User: The target is a helix-turn-helix domain-containing protein from Sphingomonadales, possibly just one domain of it, and the binder is an antibody Fv.

Target sequence: MPSPNRTEHLRGQDRRPTVEPITMRVPDACRYLGIGRSTLYVLIAKGEVEIIKLGSSTLVLTASLRRLVDGRREPRGGLVEGDD

Starting binder: VH: QVQLQESGPGLVKPSETLSLTCSVSGGYVRYNKWTWIRQPPGKGLEWVGYIKNGENIEYNPSLKSRITISVAPSKNHFSLELTSMTAADTAVYYCARLSVAFEGDGAYWGQGTLVTVSS VL: DIVMTQSPVSLPVTPGEPASISCNSSQSLYFEFGINYLDWYLQKPGQSPKLMIYLVSNRAFGVPDRFSGSGSGTDFTLKISRVEAEDVGVYYCMQSLQTPYTFGPGTRVDIK

Backbone model:
């Protein structure tokens, strides 16, 4: 059995890491990026943010939100070291 | 302020392979959507294809059997190979980032490079 | 493939006068969230194309407010309220709803 979390008051200084959800709803995606819905829809339209549909629900792929941010970070020193 | 610059040969013989490279500054080629567009002299614009996030590739069906688009993240380049060149492939070739995400974030195009197919 | 058409082919204008360019698509460019996937580009003589308007009506960075776009479905319009000499060039609409992305044939705007 996994050890349950017994702490009922998660106030204060202890911030446990959480498993980041694979998807999130549109309002959460807006909050995650700090942008409005219309801007998020433009990002979806241009393929920079990815979604799936589950029935009538629109779910935003968390990885696409992270890629968006990572791709806009300014390179340090001009050269980018990475895998080819 | 993303900047893009095409490089490659200006003259290609018929039946040979065109290889073009786009160098990118102010952004990372392994993120976002990186596009090739061409324009025959005096004519309109034709979308060639893109590579998105370093792995998701789409090609114009009219060229699909002859195109390869790829990225080289260590040099921050992306590339176009077009095989079996003919006179119909003579054009100015542009690399671009066409995606517009935010107020103030625009589309960016290279200056273009003329590729002539001639014997 | 989505076929894009434009009118007029050529548009001579007097500086200070308005100009209007039409773009039509062979199928609706509307998709979810109220978005129509239509962009406008200007190619000035000897230059690369430059994005002017994205998603029908949004001005790109640095584009003057004399430029505006409208439309939905298959019918779109670019307007210039007071044409200036620097506005000369070929205007292209482009659909980005589905691949292959396709451009209109262009409208050449010249000062007469």
């Amino acid at each position: 059995m996994p050890s349950p979390n017994r702490t009922e008051h998660l106030r204060g200084q202890d911030r446990r890491p959480t498993v980041e959800p694979i998807t999130m709803r549109v309002p959460d995606a807006c909050r995650y990026l700090g942008i409005g819905r219309s801007t998020l829809y433009v990002l979806i339209a241009k393929g920079e943010v990815e979604i799936i549909k589950l029935g009538s629900s629109t779910l935003v792929l968390t990885a696409s939100l992270r890629r968006l941010v990572d791709g806009r970070r300014e390179p340090r020193g001009g050269l980018v070291e990475g895998d080819d | 302020q993303v900047q893009l610059q095409e490089s490659g040969p200006g003259l290609v013989k018929p039946s040979e392979t065109l290889s073009l490279t786009c160098s990118v500054s102010g952004g990372y080629v392994r993120y976002n959507k990186w596009t090739w567009i061409r324009q025959p002299p005096g004519k309109g614009l034709e979308w060639v294809g893109y590579i998105k996030n370093g792995e998701n590739i789409e090609y114009n069906p009219s060229l699909k059997s002859r195109i390869t688009i790829s990225v080289a993240p260590s040099k921050n380049h992306f590339s176009l190979e077009l095989t079996s060149m003919t006179a119909a492939d003579t054009a100015v070739y542009y690399c671009a980032r066409l995606s517009v995400a935010f107020e103030g974030d625009g589309a960016y195009w290279g200056q273009g490079t003329l590729v002539t197919v001639s014997s | 493939d989505i076929v894009m058409t434009q009118s007029p082919v050529s548009l001579p204008v007097t500086p200070g006068e308005p100009a209007s360019i039409s773009c039509n698509s062979s199928q609706s460019l509307y998709f979810e969230f109220g978005i129509n996937y239509l962009d406008w580009y200007l190619q000035k003589p000897g230059q690369s194309p430059k994005l002017m308007i994205y998603l029908v009506s949004n001005r790109a960075f640095g584009v003057p407010d004399r430029f505006s776009g409208s439309g939905s479905g298959t019918d779109f319009t670019l307007k210039i309220s007071r044409v200036e000499a620097e506005d000369v060039g070929v205007y292209y609409c482009m659909q980005s709803l589905q691949t292959p992305y396709t451009f209109g044939p262009g409208t050449r705007v010249d000062i007469k």

Where is the site?

Model: It centres on a helical stretch around Y41 to K46, the loop carrying E48 and E50, and helical residues R67 to R72. Target residues have no prefix, while H: and L: mark the binder's heavy and light chains, each numbered sequentially. All structures and outcomes here come from comparing computed models, not from measurements.

User: What happens to binding if we go with H:K52→R + H:V100→I?

Model: Predicted binding gets weaker. H:K52 in CDR-H2 forms a salt bridge with E50, and H:V100 in CDR-H3 grazes V42 and K46. Both substitutions are conservative, yet the candidate cannot be placed reliably, so the cause is unclear.

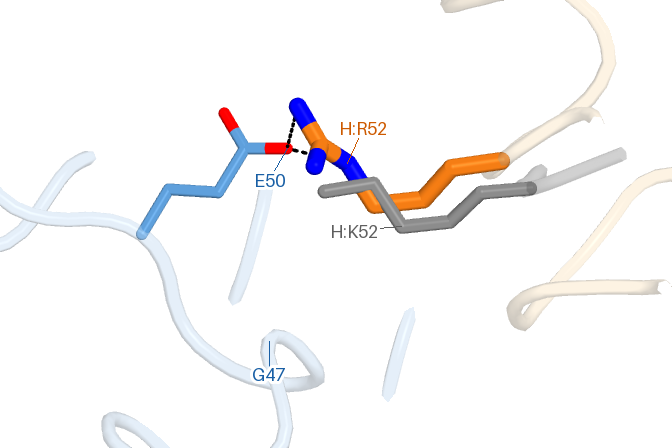
H:K52→R near G47 and E50, with the old side chain gray, the new one orange and target residues blue. Each close-up shows one of several predicted models, with close polar atoms joined by dashes; a bond that most other predictions lack is treated as absent in the text.

User: Does H:Y28→S + H:V100→P reduce binding?

Model: Yes, the predicted drop is large, and the pose is uncertain. Serine removes the CDR-H1 ring that rests on P75, and proline could distort CDR-H3.

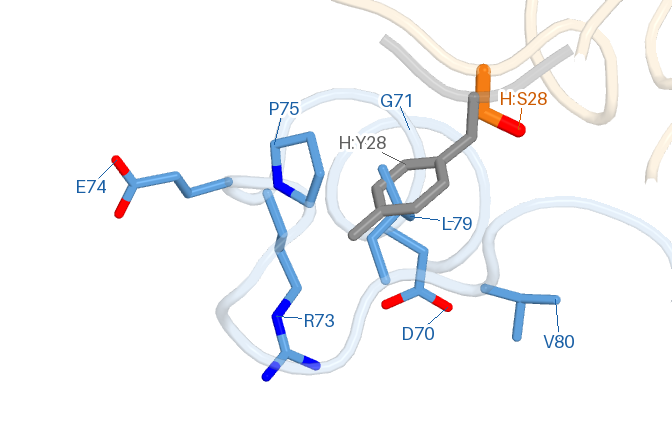
H:Y28→S near G71, P75 and V80.

User: Should L:E32→W + L:F33→Y be considered a downgrade?

Model: Yes, a large predicted downgrade, with no dependable pose. In CDR-L1, L:E32 pairs with K53, and L:F33 nestles against Y41, I44, I51 and T58. Losing the charge or adding a hydroxyl to that mostly nonpolar patch could be responsible.

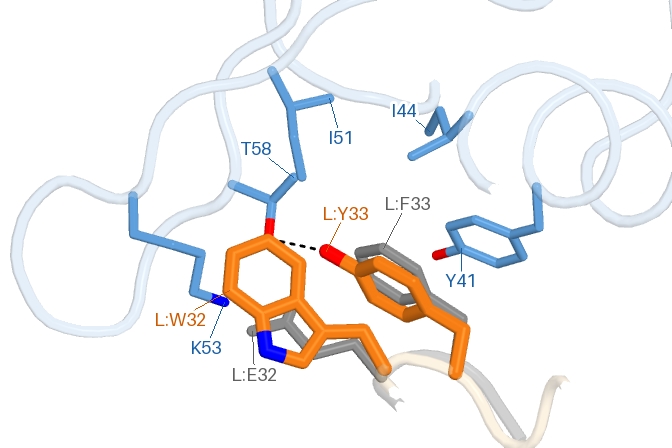
L:E32→W + L:F33→Y near Y41, I44, I51 and K53.

User: What happens to affinity when H:G26→Y + H:K33→H + L:Y37→V is introduced?

Model: Predicted affinity rises, making this the running best. H:Y26 reaches G78, where glycine had no steady contact. H:H33 lies against G47 and hydrogen-bonds to its backbone, replacing a lysine that brushed the like-charged K46. L:V37 loses tyrosine's packing on A45. L:F31 settles onto I44 and A45, while L:F33 leaves I44 and I51, and L:L55 leaves A45. Histidine's fit may help, but no substitution is isolated.

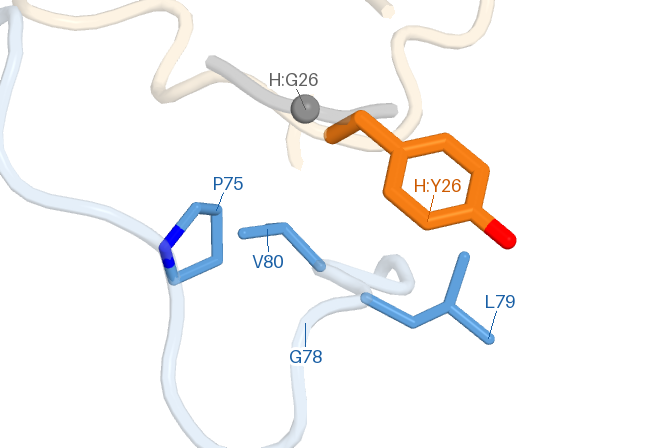
H:G26→Y near P75, G78 and V80.

User: What happens to binding with H:N32→S + H:F102→Y?

Model: It improves in the prediction, and both substitutions join the running best. H:S32 hydrogen-bonds to E48, which asparagine only skimmed. H:Y102 keeps phenylalanine's contact with T39 but loses L43, and L:F33 regains I44. A small hydroxyl donor plausibly suits the E48 carboxylate.

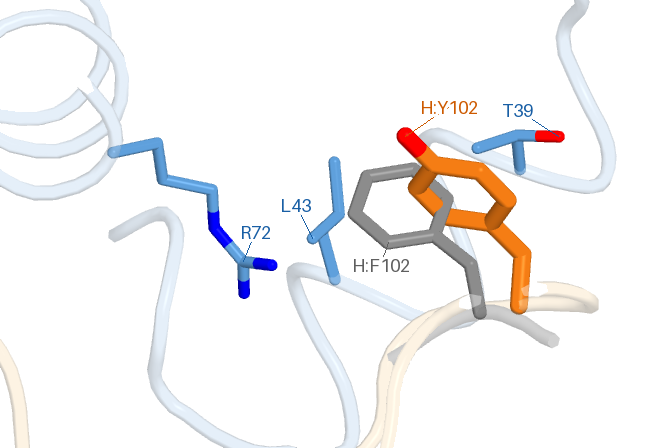
H:F102→Y near T39, L43 and R72.

User: Does H:Y102→W + L:F31→V + L:F33→P reduce binding?

Model: Yes, sharply, according to the model. H:W102 adds L43 to its T39 contact, and H:Y26 engages G77 and G78. However, L:V31 loses I44, and L:P33 abandons Y41, I44 and I51. The H:S32 bond to E48 and the L:E32 bridge to K53 also vanish. Stripping two rings from CDR-L1 probably outweighs the gains.

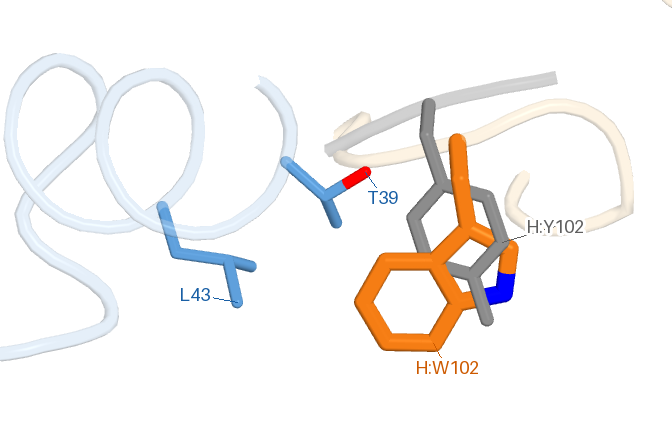
H:Y102→W near T39 and L43.

User: Is H:R30→K + H:A101→K + L:I35→R a downgrade from the running best?

Model: Yes, a steep predicted downgrade, without a trustworthy pose. H:R30 has no steady contact, but H:A101 sits near V42, L43 and R72, and L:I35 rests on Y41 and A45. Long, positive side chains may fit poorly against this largely nonpolar helix with basic residues nearby.

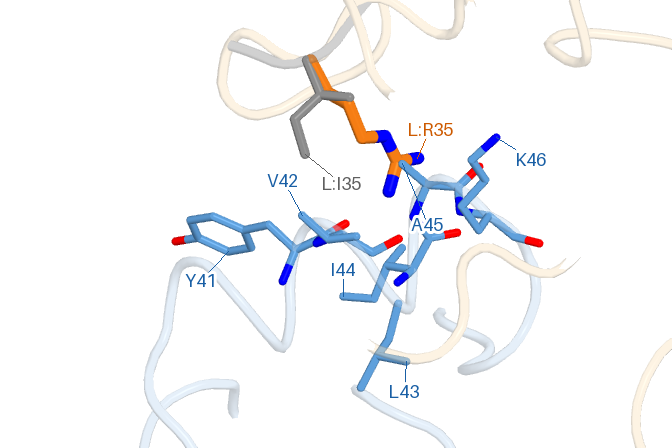
L:I35→R overlaid on the earlier design's pose, near Y41, V42 and A45.

User: What happens to affinity with H:Y31→I + L:I35→F?

Model: Predicted affinity falls. H:I31 touches R67, D70 and G71 as tyrosine did, and L:F35 adds V42 to Y41 and A45. H:K52 and H:N53 also gain contacts with E50, so the contacts don't explain the decline.

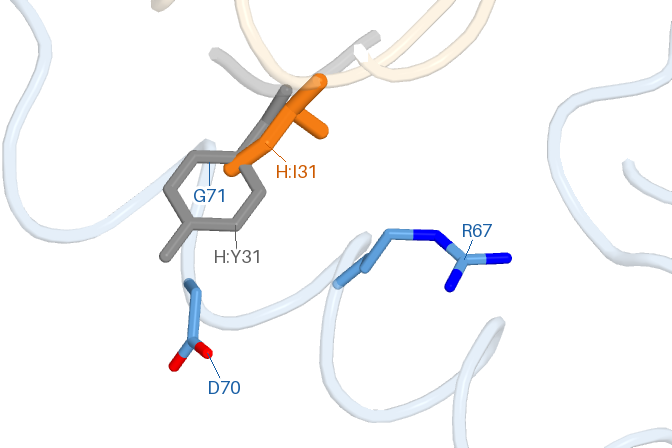
H:Y31→I near R67, D70 and G71.

User: What happens to binding if we go with H:D105→T + L:F31→Y + L:S96→Y?

Model: Predicted binding gets much weaker. H:T105 loses aspartate's salt bridge with R72, and H:S99 stops packing against E48. L:Y31 keeps I44 and A45, while L:Y96 in CDR-L3 hydrogen-bonds to K46, which serine hardly reached. Leaving R72 without this partner is one possible cause.

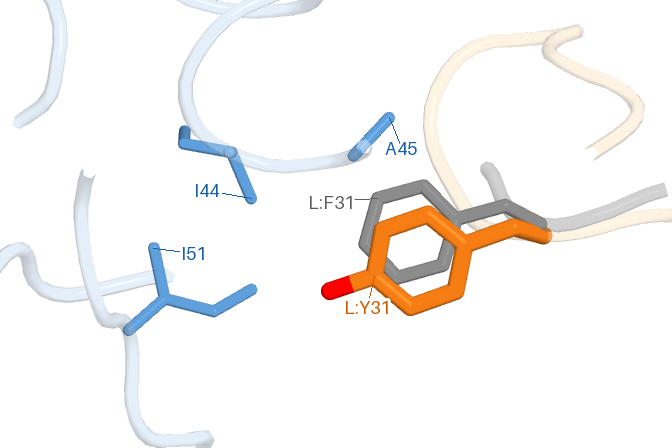
L:F31→Y near I44, A45 and I51.

User: Does H:Y26→F + H:V100→I + L:F33→L reduce binding?

Model: Yes, the model predicts a large reduction. H:F26 loses tyrosine's faint contacts with E74 and P75. H:I100 presses on K46, which valine only grazed, while L:L55 loses K46. L:L33 keeps Y41 but not I44 or I51, suggesting that leucine covers this patch less well than phenylalanine.

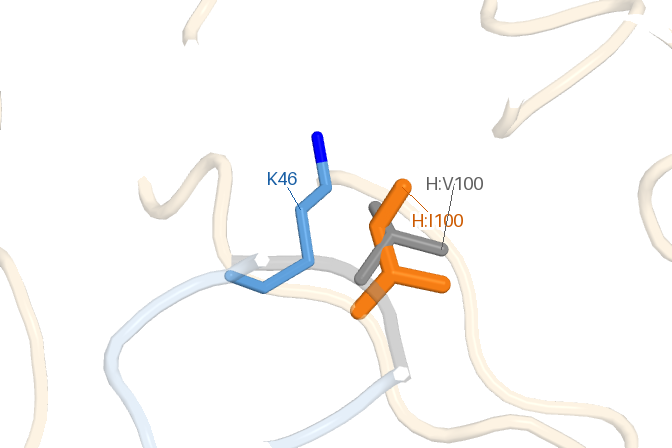
H:V100→I near K46.

User: Would H:Y28→F + H:D105→F count as a downgrade?

Model: No, it is predicted to be essentially a lateral move, and the running best stays. H:F28 keeps G71 and R73 but loses P75 and V80. H:F105 trades the R72 salt bridge for packing against L68 and R72, and H:H33 gains a hydrogen bond to E48. The bridge thus seems replaceable, perhaps because a ring can lie along arginine.

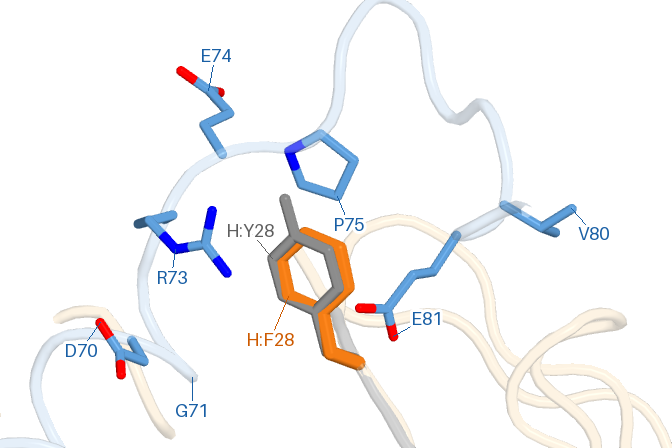
H:Y28→F near G71, R73, P75 and V80.

User: What happens to affinity when H:Y28→V + H:S99→T + L:F33→N is introduced?

Model: Predicted affinity falls steeply. H:V28 only skims V80, giving up G71, R73 and P75. H:T99 preserves serine's hydrogen bond and packing with E48. L:N33 retains only Y41, and its polar amide is probably a poor match for I44 and I51.

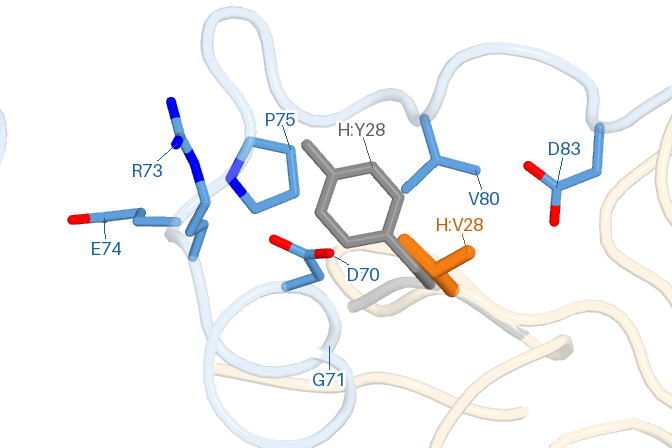
H:Y28→V near G71, R73, P75 and V80.

User: What happens to binding with H:Y102→R + L:F31→W + L:F33→L?

Model: It gets far weaker in the prediction. H:R102 scarcely reaches T39, where tyrosine packed, and L:L33 again loses I44 and I51. L:W31 keeps I44 and A45. New contacts from H:Y26 to G77 and G78, and from L:Y54 to V42, apparently cannot make up for the two lost rings.

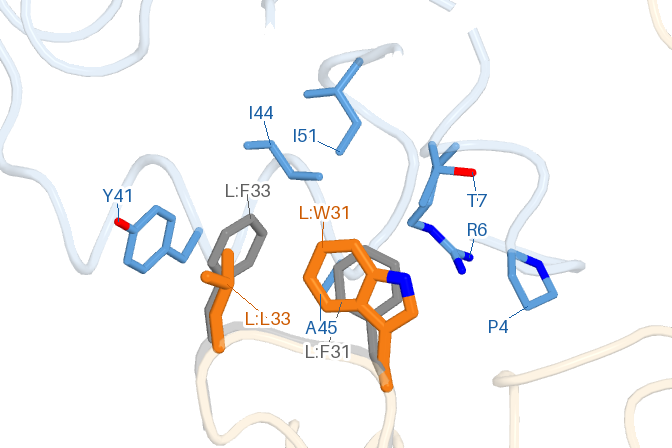
L:F31→W + L:F33→L near Y41, I44, A45 and I51.

User: Does H:Y28→F + L:L55→I reduce binding?

Model: No, it increases predicted binding and becomes the running best. H:F28 gives up G71, R73, P75 and V80 and merely brushes D70, while L:I55 in CDR-L2 keeps V42 and K46. H:H33 gains a hydrogen bond to E48 and H:A101 packs against V42, though H:N76 loses V80 and L:I35 loses A45. The benefit may be indirect, through a better fit around V42 and E48.

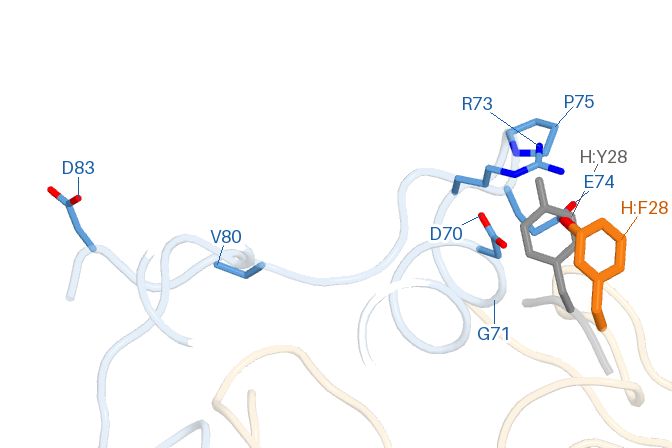
H:Y28→F near D70, G71, R73 and P75.

User: Should H:G27→Y + H:N53→Q + L:F33→Y be considered a downgrade?

Model: Yes, a predicted downgrade, and the pose shifts. H:Y27 gains G71 and R72, but H:Q53 loosens from R67. L:F33 lies on R37, S38 and Y41 in the running best, and tyrosine keeps only Y41. New salt bridges join H:R97 to E48 and H:E103 to R72, while the H:H33 bond to E48 and H:D105 bridge to R72 break. The rearrangement obscures which substitution matters.

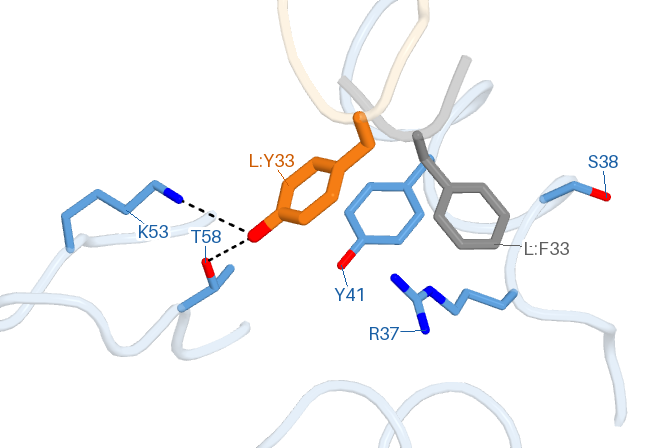
L:F33→Y near R37, S38 and Y41.

User: What happens to affinity with H:Y108→S + L:F31→L?

Model: Predicted affinity falls a long way, and the binder shifts. L:L31 keeps A45 but loses I44. L:V37 gains A45, but H:H33 loses its E48 bond and H:A101 leaves V42 and L43. Neither residue at H:108 steadily touches the target, though tyrosine might support CDR-H3.

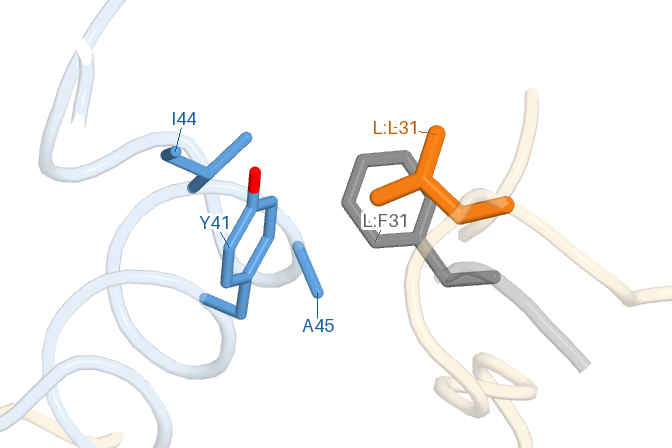
L:F31→L near Y41, I44 and A45.

User: What happens to binding if we go with H:S99→K + L:D39→T?

Model: Predicted binding gets much weaker, and no reliable pose emerges. H:S99 hydrogen-bonds to E48, and L:D39 forms a salt bridge with K46. Lysine may be too long despite complementing E48's charge, and threonine cannot balance K46.

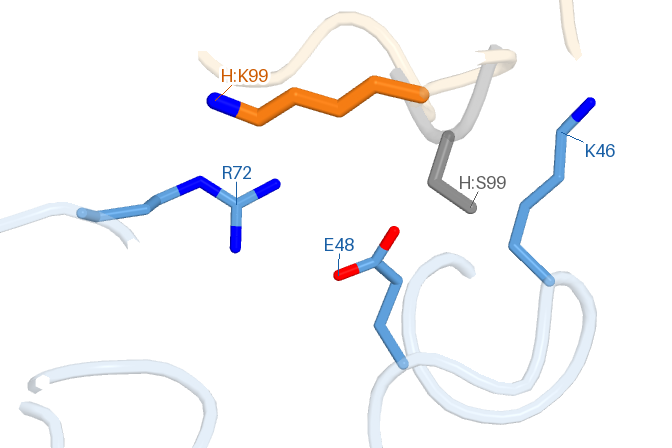
H:S99→K near K46, E48 and R72.

User: Which design is best overall?

Model: The one carrying H:G26→Y + H:Y28→F + H:N32→S + H:K33→H + H:F102→Y + L:Y37→V + L:L55→I. It is predicted to bind far better than the start, with moderate confidence in the interface.

Final sequence: VH: QVQLQESGPGLVKPSETLSLTCSVSYGFVRYSHWTWIRQPPGKGLEWVGYIKNGENIEYNPSLKSRITISVAPSKNHFSLELTSMTAADTAVYYCARLSVAYEGDGAYWGQGTLVTVSS VL: DIVMTQSPVSLPVTPGEPASISCNSSQSLYFEFGINVLDWYLQKPGQSPKLMIYIVSNRAFGVPDRFSGSGSGTDFTLKISRVEAEDVGVYYCMQSLQTPYTFGPGTRVDIK

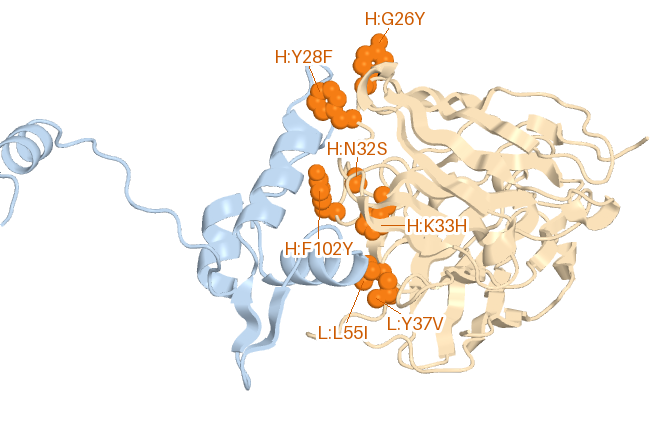
The final complex, with the target pale blue, the binder pale orange and side chains that differ from the start as orange spheres.

User: What does this target want from a binder?

Model: The predictions favor nonpolar cover along the helix from R37 to A45: phenylalanines at L:31 and L:33, isoleucines at L:35 and L:55, a small H:A101, and H:Y102 against T39. Around G47 and E48, they favor compact hydrogen-bond donors at H:S32, H:H33 and H:S99. H:Y31 covers R67, D70 and G71. Acidic side chains meet the basic ones, with L:D39 at K46, L:E32 at K53 and H:D105 at R72, although phenylalanine at H:105 appears tolerable.

They argue against replacing L:F31 or L:F33, even with other rings, and against long, positive side chains at H:99, H:101, H:102 or L:35. Extra contacts alone do not ensure better predicted binding. Because every candidate combines substitutions, these preferences remain inferences.